User: How can an antibody grip a helical surface where leucines and valines lie beside arginines and acidic side chains? The target is a transcriptional regulator from Hyphomicrobiales.

Target sequence: MNIEEAVTAATAASGALLSCLGQPVVAYHITAIMRETDRSHARQMQLALLRRSIEALVDDGLEGTEAERFASQFNGCVGSAWDQLHPAGDTSH

Starting antibody Fv: VH: EVQLVQSGAEVKKPGESLKISCKGSGYSLTNYLIGWVRQMPGKGLEWMGIIRPDKSKTRYSPSFQGQVTISADKSITTAYLQWSSLKASDTAMYYCARQDYFSIFDDYLLWGQGTLVTVSS VL: DIVMTQTPLSSPVTLGQPASISCRSSQSRVYKFYVGPVSWLQQRPGQPPRLLIYEDNFRASGVPDRFSGSGAGTDFTLKISRVEAEDVGVYYCMQDVLGKWTFGGGTKVEIK

The predicted pose of the binder on its target:
Amino acid sequence: MNIEEAVTAATAASGALLSCLGQPVVAYHITAIMRETDRSHARQMQLALLRRSIEALVDDGLEGTEAERFASQFNGCVGSAWDQLHPAGDTSH
Amino acid sequence: EVQLVQSGAEVKKPGESLKISCKGSGYSLTNYLIGWVRQMPGKGLEWMGIIRPDKSKTRYSPSFQGQVTISADKSITTAYLQWSSLKASDTAMYYCARQDYFSIFDDYLLWGQGTLVTVSS
Amino acid sequence: DIVMTQTPLSSPVTLGQPASISCRSSQSRVYKFYVGPVSWLQQRPGQPPRLLIYEDNFRASGVPDRFSGSGAGTDFTLKISRVEAEDVGVYYCMQDVLGKWTFGGGTKVEIK
Repeated sequence: MNIEEAVTAATAASGALLSCLGQPVVAYHITAIMRETDRSHARQMQLALLRRSIEALVDDGLEGTEAERFASQFNGCVGSAWDQLHPAGDTSH
Repeated sequence: EVQLVQSGAEVKKPGESLKISCKGSGYSLTNYLIGWVRQMPGKGLEWMGIIRPDKSKTRYSPSFQGQVTISADKSITTAYLQWSSLKASDTAMYYCARQDYFSIFDDYLLWGQGTLVTVSS
Repeated sequence: DIVMTQTPLSSPVTLGQPASISCRSSQSRVYKFYVGPVSWLQQRPGQPPRLLIYEDNFRASGVPDRFSGSGAGTDFTLKISRVEAEDVGVYYCMQDVLGKWTFGGGTKVEIK
């Protein structure tokens, strides 16, 4: 998997967030995460993105529990795409 | 890169109206909020309110609700702060700031240079 | 109705020594519908505020690595590992939630 494929896959999973923010905004933030090679920093960026996604969806009118469910599913897709893009051995113990 | 440029310093008398501006320049990929912040001489930062220009959505701090008007003209990327009748107690520095609505980057919060408003007889 | 309680009000520091500024939010960041990050602002004398730290611990561009932020629950800390003359000014914590901004009262850092 290359970075363009990873970004495309995660952006396609963005659903309501695309309607809220637009594809260019969503793709830009996902691209930044996919370019990050340090796992710990990438996970911090994912957490920040998750937080901002929930706030954006709630401000756009999505019910809170639905916003959390969607944002969690979206963040899972981002994490999976990142792991596929950066398969270099897991050094965490 | 986005920059915020505020209108120049104002010297006014009590009872006069005033409208100050905050113009964004440069490219902005993301939707954003423009917030207004008052800093009275020697005091801290006070949030006055925000506007989301793309939705014409405005929120005010309870302390400033009904005291000022926040507006925007998205065709020229400009936000405004307006008084219908100034008081001496409105003497302060006024900052605008841009918050990227959905940002995880260092351009998250950008500040204008400030507009000094002096209201005296 | 978020309140950000910031301590100390004044932090006189000897050059080269550390400084630590604390901020407490009245609202829990673990509340599912409330995930607003904490930011730290620096205001040098006669200047507008400047973003120093965002998302609890990310340094803004051009901010020296002697500045660090941390947070747990409702408690947040800004540290300056070795204070320099250029660090004189007032520091504010800030929390934003759905476009509502709340500032701490500020901490004046000065050289003694």

Advisor: It has to cover nonpolar surface without burying charges that lack a partner. All structures and changes in binding described here are computed, not measured. Residues are numbered sequentially along each chain, without an antibody numbering scheme.

User: What happens with serine in place of light Pro37 and glycine in place of light Asp96?

Advisor: Pro37 has no consistent target contact, while Asp96 forms a salt bridge with target Arg52 but lies near target Glu55. The variant ranks higher and becomes the best design so far. Ser37 rests against target Arg51, and Gly96 only grazes target Glu55. Relief of repulsion between the acids may outweigh the lost bridge, though neither mutation can be credited alone.

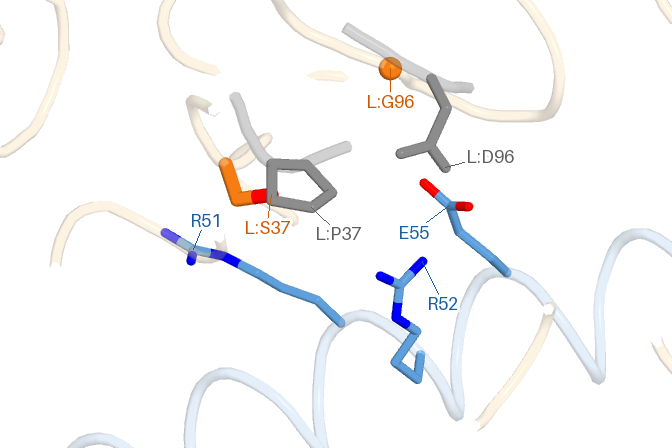
Serine in place of light Pro37 and glycine in place of light Asp96, with old side chains gray, new ones orange and target Arg51, Arg52 and Glu55 blue. Only one of the repeated predictions is pictured each time, with dashes for its possible hydrogen bonds; a bond that most other predictions lack is treated as absent in the text.

User: Building on that, what about tyrosine in place of light Phe58?

Advisor: Phe58, in CDR-L2, lies against target Gln44 and Met45. The mutation is predicted to diminish binding. Tyrosine keeps the Gln44 contact but loses Met45, perhaps because accommodating its hydroxyl shifts the ring off the nonpolar methionine.

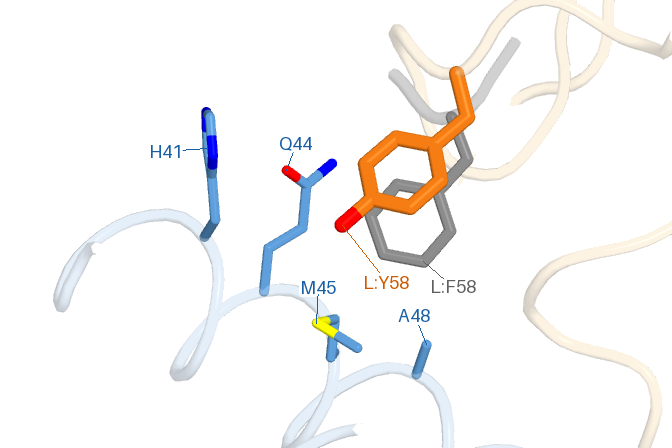
Tyrosine in place of light Phe58, with target His41, Gln44, Met45 and Ala48.

User: And valine in place of heavy Lys55, with glutamine in place of light Glu55?

Advisor: Heavy Lys55 pairs with target Asp60. Light Glu55 touches target Ala48 and forms salt bridges with target Arg51 and Arg52. This variant ranks far lower. Its pose is too uncertain to assign contacts. Removing charged partners at two sites is a plausible cause, but their shares cannot be separated.

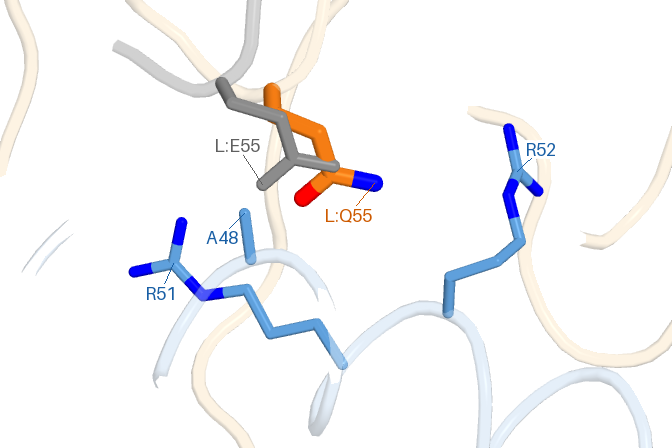
Glutamine in place of light Glu55, with target Ala48, Arg51 and Arg52.

User: What about proline in place of heavy Phe102 and serine in place of heavy Tyr108?

Advisor: Both are in CDR-H3. Phe102 nestles among target Leu21, Val25, His29, Leu49, Arg52 and Ser53, while Tyr108 leans on and hydrogen-bonds to that arginine. The pair is predicted to be strongly deleterious. Proline keeps a backbone hydrogen bond to His29 but packs against only Leu21 and Arg52, and serine scarcely reaches Arg52. The smaller residues probably leave much of this surface uncovered.

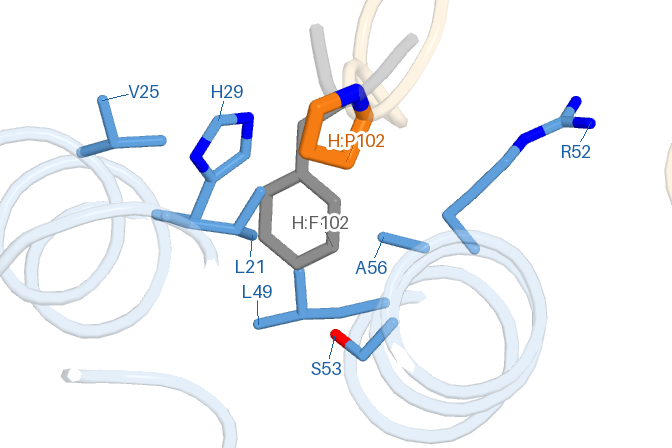
Proline in place of heavy Phe102, with target Leu21, Val25, His29, Leu49 and Arg52.

User: How does proline in place of heavy Ile104 fare alongside leucine in place of heavy Tyr108?

Advisor: Ile104 touches target His29 and Ala48, and Tyr108 holds target Arg52. The variant ranks lower than the best design so far. Proline contacts target Ala48 and Leu49, while leucine only brushes Arg52. Leucine cannot supply tyrosine's hydrogen bond, and proline restricts the backbone, so either could contribute.

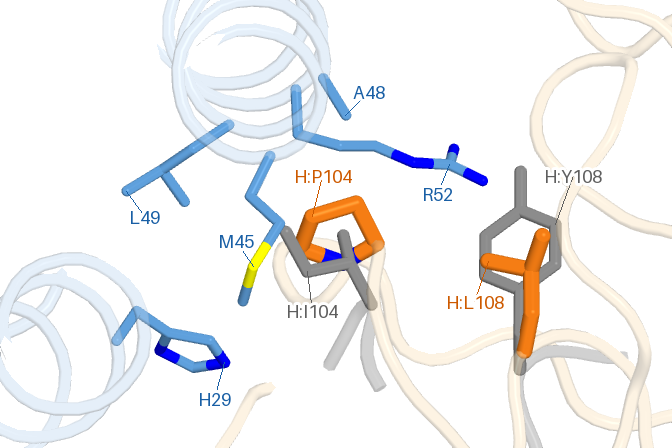
Proline in place of heavy Ile104 and leucine in place of heavy Tyr108, with target His29, Ala48, Leu49 and Arg52.

User: What of glutamine in place of light Tyr34 and glutamate in place of light Gly36?

Advisor: In CDR-L1, Tyr34 lies across target Arg51, Ile54 and Glu55, hydrogen-bonding to the last. Gly36 grazes Arg51. Together the mutations are predicted to diminish binding. Glutamine only skims Arg51 and Ile54, glutamate finds no lasting partner, and light Asp56 loses its salt bridge to target Arg51. The missing ring may matter, although the added acid could too.

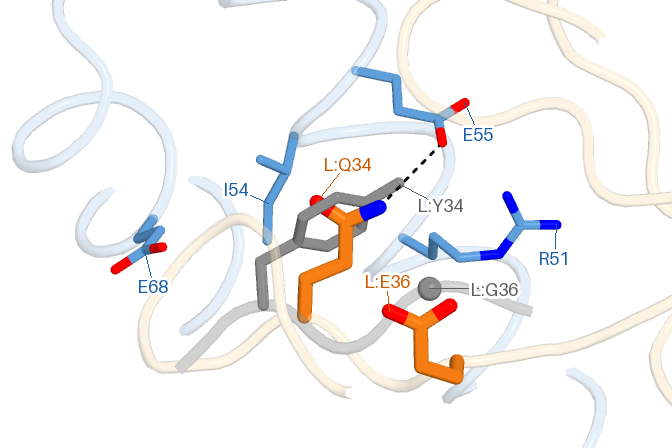
Glutamine in place of light Tyr34 and glutamate in place of light Gly36, with target Arg51, Ile54, Glu55 and Glu68.

User: And arginine in place of light Tyr34, by itself?

Advisor: This removes the same ring from target Arg51, Ile54 and Glu55. It is predicted to be deleterious. The new arginine makes no stable target contact, despite the nearby acid. That suggests the position favors an aromatic surface over a flexible polar chain.

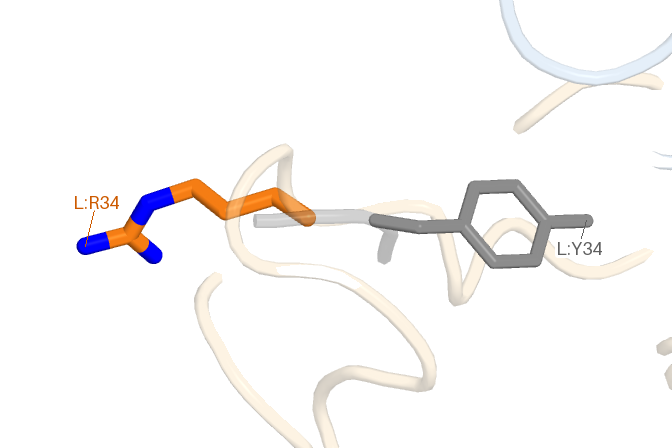
Arginine in place of light Tyr34, with the old binder overlaid on the new pose and no target residue near enough to draw.

User: What about tyrosine in place of both heavy Phe105 and light Phe33?

Advisor: Phe105 rests on target Tyr28, His29 and Ala32. Phe33 lies against target Glu68, with a backbone hydrogen bond to it. The variant ranks lower. Light Tyr33 touches target Glu68, Ala71 and Ser72, but heavy Tyr105 makes only glancing contacts. Looser packing there may outweigh the light chain's gains, though the two effects are not separated.

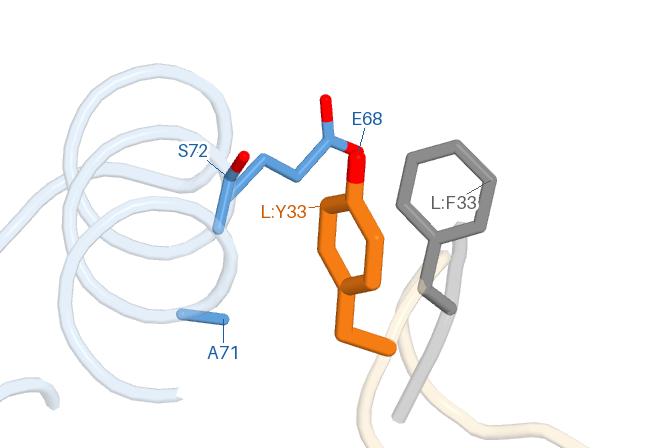
Tyrosine in place of light Phe33, with target Glu68, Ala71 and Ser72.

User: What does proline in place of heavy Phe102 do alone?

Advisor: The phenylalanine spans target Leu21, Val25, His29, Leu49, Arg52 and Ser53. Replacing it is predicted to diminish binding sharply, even with heavy Tyr108 intact. Proline retains Leu21, Leu49, Arg52 and the backbone hydrogen bond, but stops packing against Val25, His29 and Ser53. The large ring's fit between these helices therefore seems central.

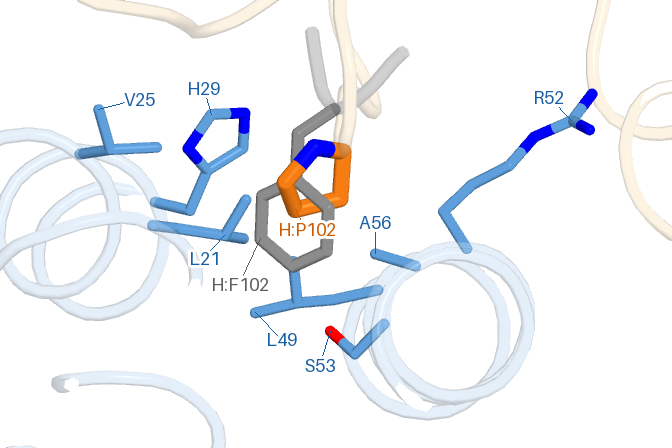
Proline in place of heavy Phe102, with target Leu21, Val25, His29, Leu49, Arg52 and Ser53.

User: And glutamate in place of heavy Ile104?

Advisor: Ile104 sits against target His29 and Ala48. This mutation ranks lower. Glutamate touches target Tyr28 instead, and heavy Phe105 loses its contact with that tyrosine. A carboxylate is costly to strip of water, so it probably suits the isoleucine's niche poorly.

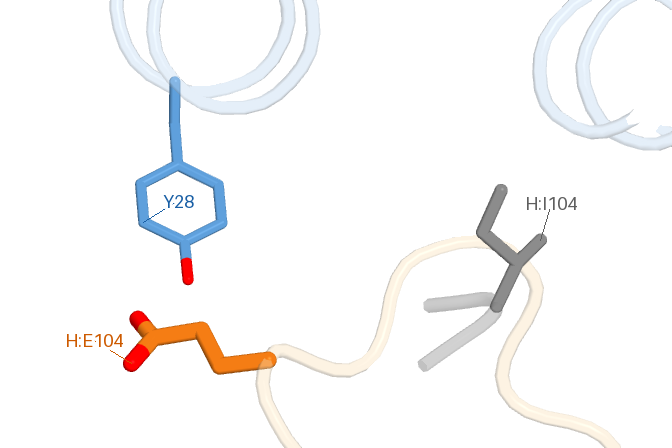
Glutamate in place of heavy Ile104, with target Tyr28 and the old binder overlaid on the new pose.

User: How about glycine in place of heavy Tyr108?

Advisor: Tyr108 offers target Arg52 both packing and a hydrogen bond. The mutation is predicted to be deleterious. Glycine has no persistent target contact, and several CDR-L1 contacts also lapse. The tyrosine thus appears useful in its own right, consistent with the serine and leucine variants.

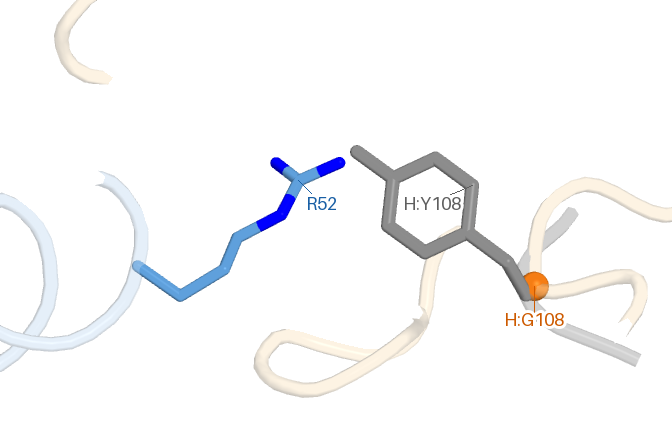
Glycine in place of heavy Tyr108, with target Arg52.

User: What happens with arginine in place of light Phe33 and tyrosine in place of light Gly36?

Advisor: Phe33 contacts target Glu68, and Gly36 just reaches target Arg51. The pair ranks lower. Arginine preserves the backbone hydrogen bond to Glu68 but loses the packing and forms no salt bridge, while tyrosine finds no regular contact. The lost packing may be responsible, but neither mutation is isolated.

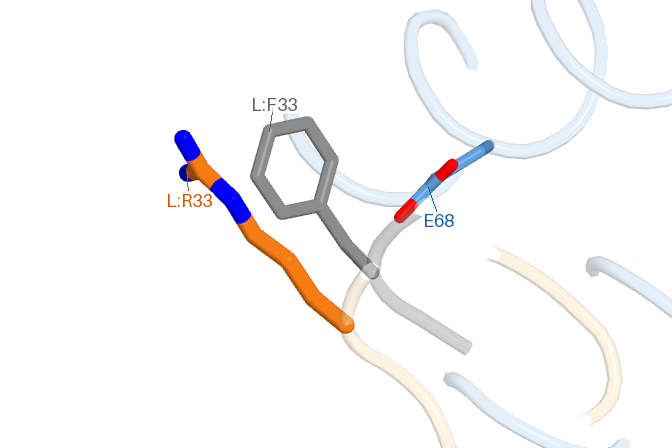
Arginine in place of light Phe33, with target Glu68.

User: And leucine in place of light Gly36?

Advisor: Gly36 has only its faint contact with target Arg51. Leucine is predicted to boost binding, and this variant becomes the best design so far. It too merely grazes Arg51, and light Asp56 loses its salt bridge to that residue, so the contacts do not explain the gain.

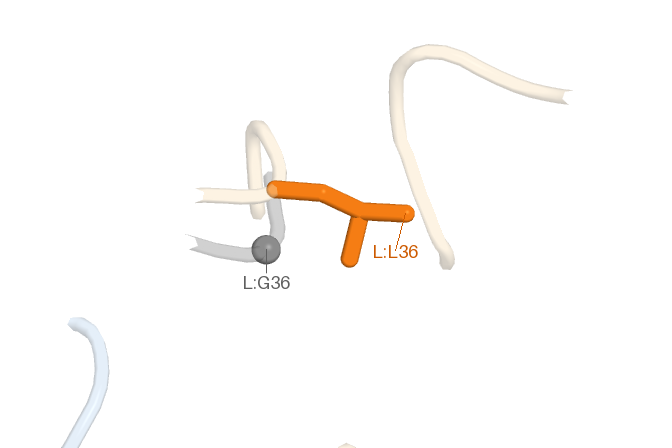
Leucine in place of light Gly36, with no target residue near enough to draw.

User: What about glycine in place of light Glu55 and leucine in place of light Phe58?

Advisor: Light Glu55 touches target Ala48 and bridges target Arg51 and Arg52, while Phe58 covers target His41, Gln44 and Met45. The combination is predicted to be severely deleterious. No reliable pose emerges, so the new contacts are unknown. Both variants lacking this glutamate rank far lower, which hints that its charge matters, but each carries a second mutation.

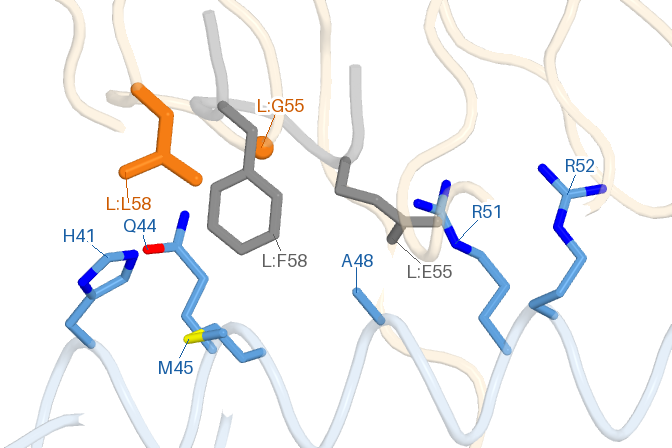
Glycine in place of light Glu55 and leucine in place of light Phe58, with target His41, Gln44, Met45, Ala48, Arg51 and Arg52.

User: How does phenylalanine in place of heavy Tyr101 fare?

Advisor: Tyr101, in CDR-H3, touches target Leu21, Glu55 and Ala56. The mutation is predicted to be beneficial and is carried forward. Phenylalanine lies against target Ala56 and Asp59. Dropping the hydroxyl may make the ring cheaper to bury, though the contacts alone do not establish that.

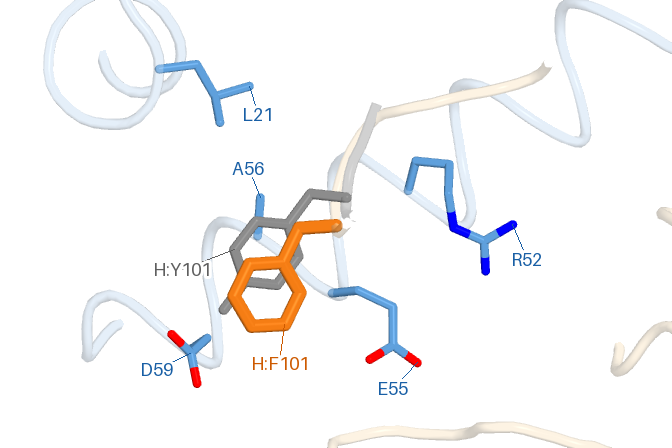
Phenylalanine in place of heavy Tyr101, with target Leu21, Arg52, Glu55, Ala56 and Asp59.

User: And glutamine in place of heavy Ser103?

Advisor: Ser103 lightly brushes target His29 and Arg52. The variant ranks far lower than the best design so far. Glutamine makes no consistent target contact, and its neighbors rearrange. Some gain contacts, but heavy Phe102 stops packing against target Leu21 and His29, and heavy Phe101 leaves target Asp59. A small residue may be needed here to keep the loop seated.

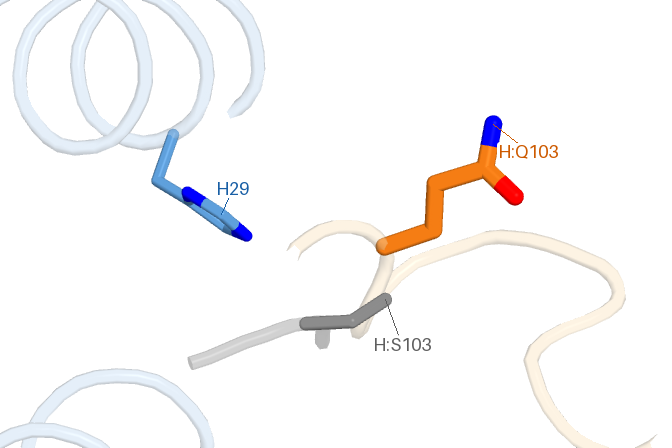
Glutamine in place of heavy Ser103, with target His29.

User: Which design ranks highest overall?

Advisor: It has serine in place of light Pro37, glycine in place of light Asp96, leucine in place of light Gly36 and phenylalanine in place of heavy Tyr101. It ranks far higher than the start, and its interface is predicted with confidence.

Its sequence: VH: EVQLVQSGAEVKKPGESLKISCKGSGYSLTNYLIGWVRQMPGKGLEWMGIIRPDKSKTRYSPSFQGQVTISADKSITTAYLQWSSLKASDTAMYYCARQDFFSIFDDYLLWGQGTLVTVSS VL: DIVMTQTPLSSPVTLGQPASISCRSSQSRVYKFYVLSVSWLQQRPGQPPRLLIYEDNFRASGVPDRFSGSGAGTDFTLKISRVEAEDVGVYYCMQGVLGKWTFGGGTKVEIK

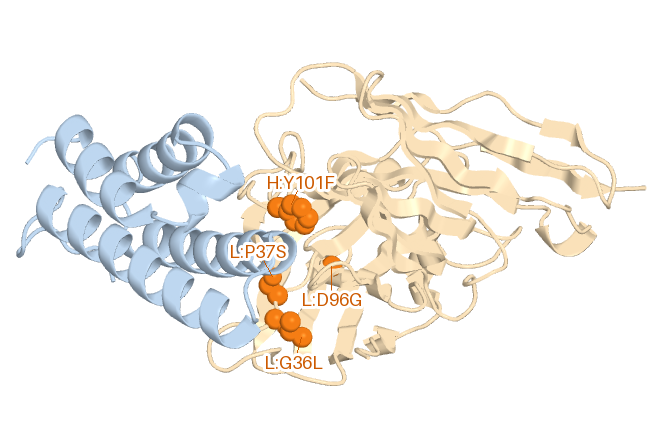
The whole final complex, with the target pale blue, the binder pale orange and side chains that differ from the start as orange spheres.

User: What does this target want from a binder?

Advisor: The predictions favor a largely nonpolar heavy CDR-H3: Phe102 between the target's helices, Ile104 and Phe105 around target His29, and Phe101 against target Ala56. They also favor a small residue at heavy position 103 and tyrosine at heavy position 108, beside target Arg52.

On the light chain, they favor Tyr34 across target Arg51, Ile54 and Glu55, Phe58 against target Met45, Ser37 together with Gly96, and Leu36 for reasons that remain unclear. Complementary charges complete the modelled interface, with light Glu55 facing target Arg51 and Arg52, and heavy Arg52, Lys55 and Lys57 facing target Asp59 and Asp60.

The predictions argue against shrinking the contacting rings, putting an acid at heavy position 104 and, less certainly, removing the charges of light Glu55 and heavy Lys55. Hydroxyls need judging site by site, since phenylalanine ranks higher than tyrosine at light position 58 and heavy position 101, while light Tyr34 and heavy Tyr108 can hydrogen-bond to the target.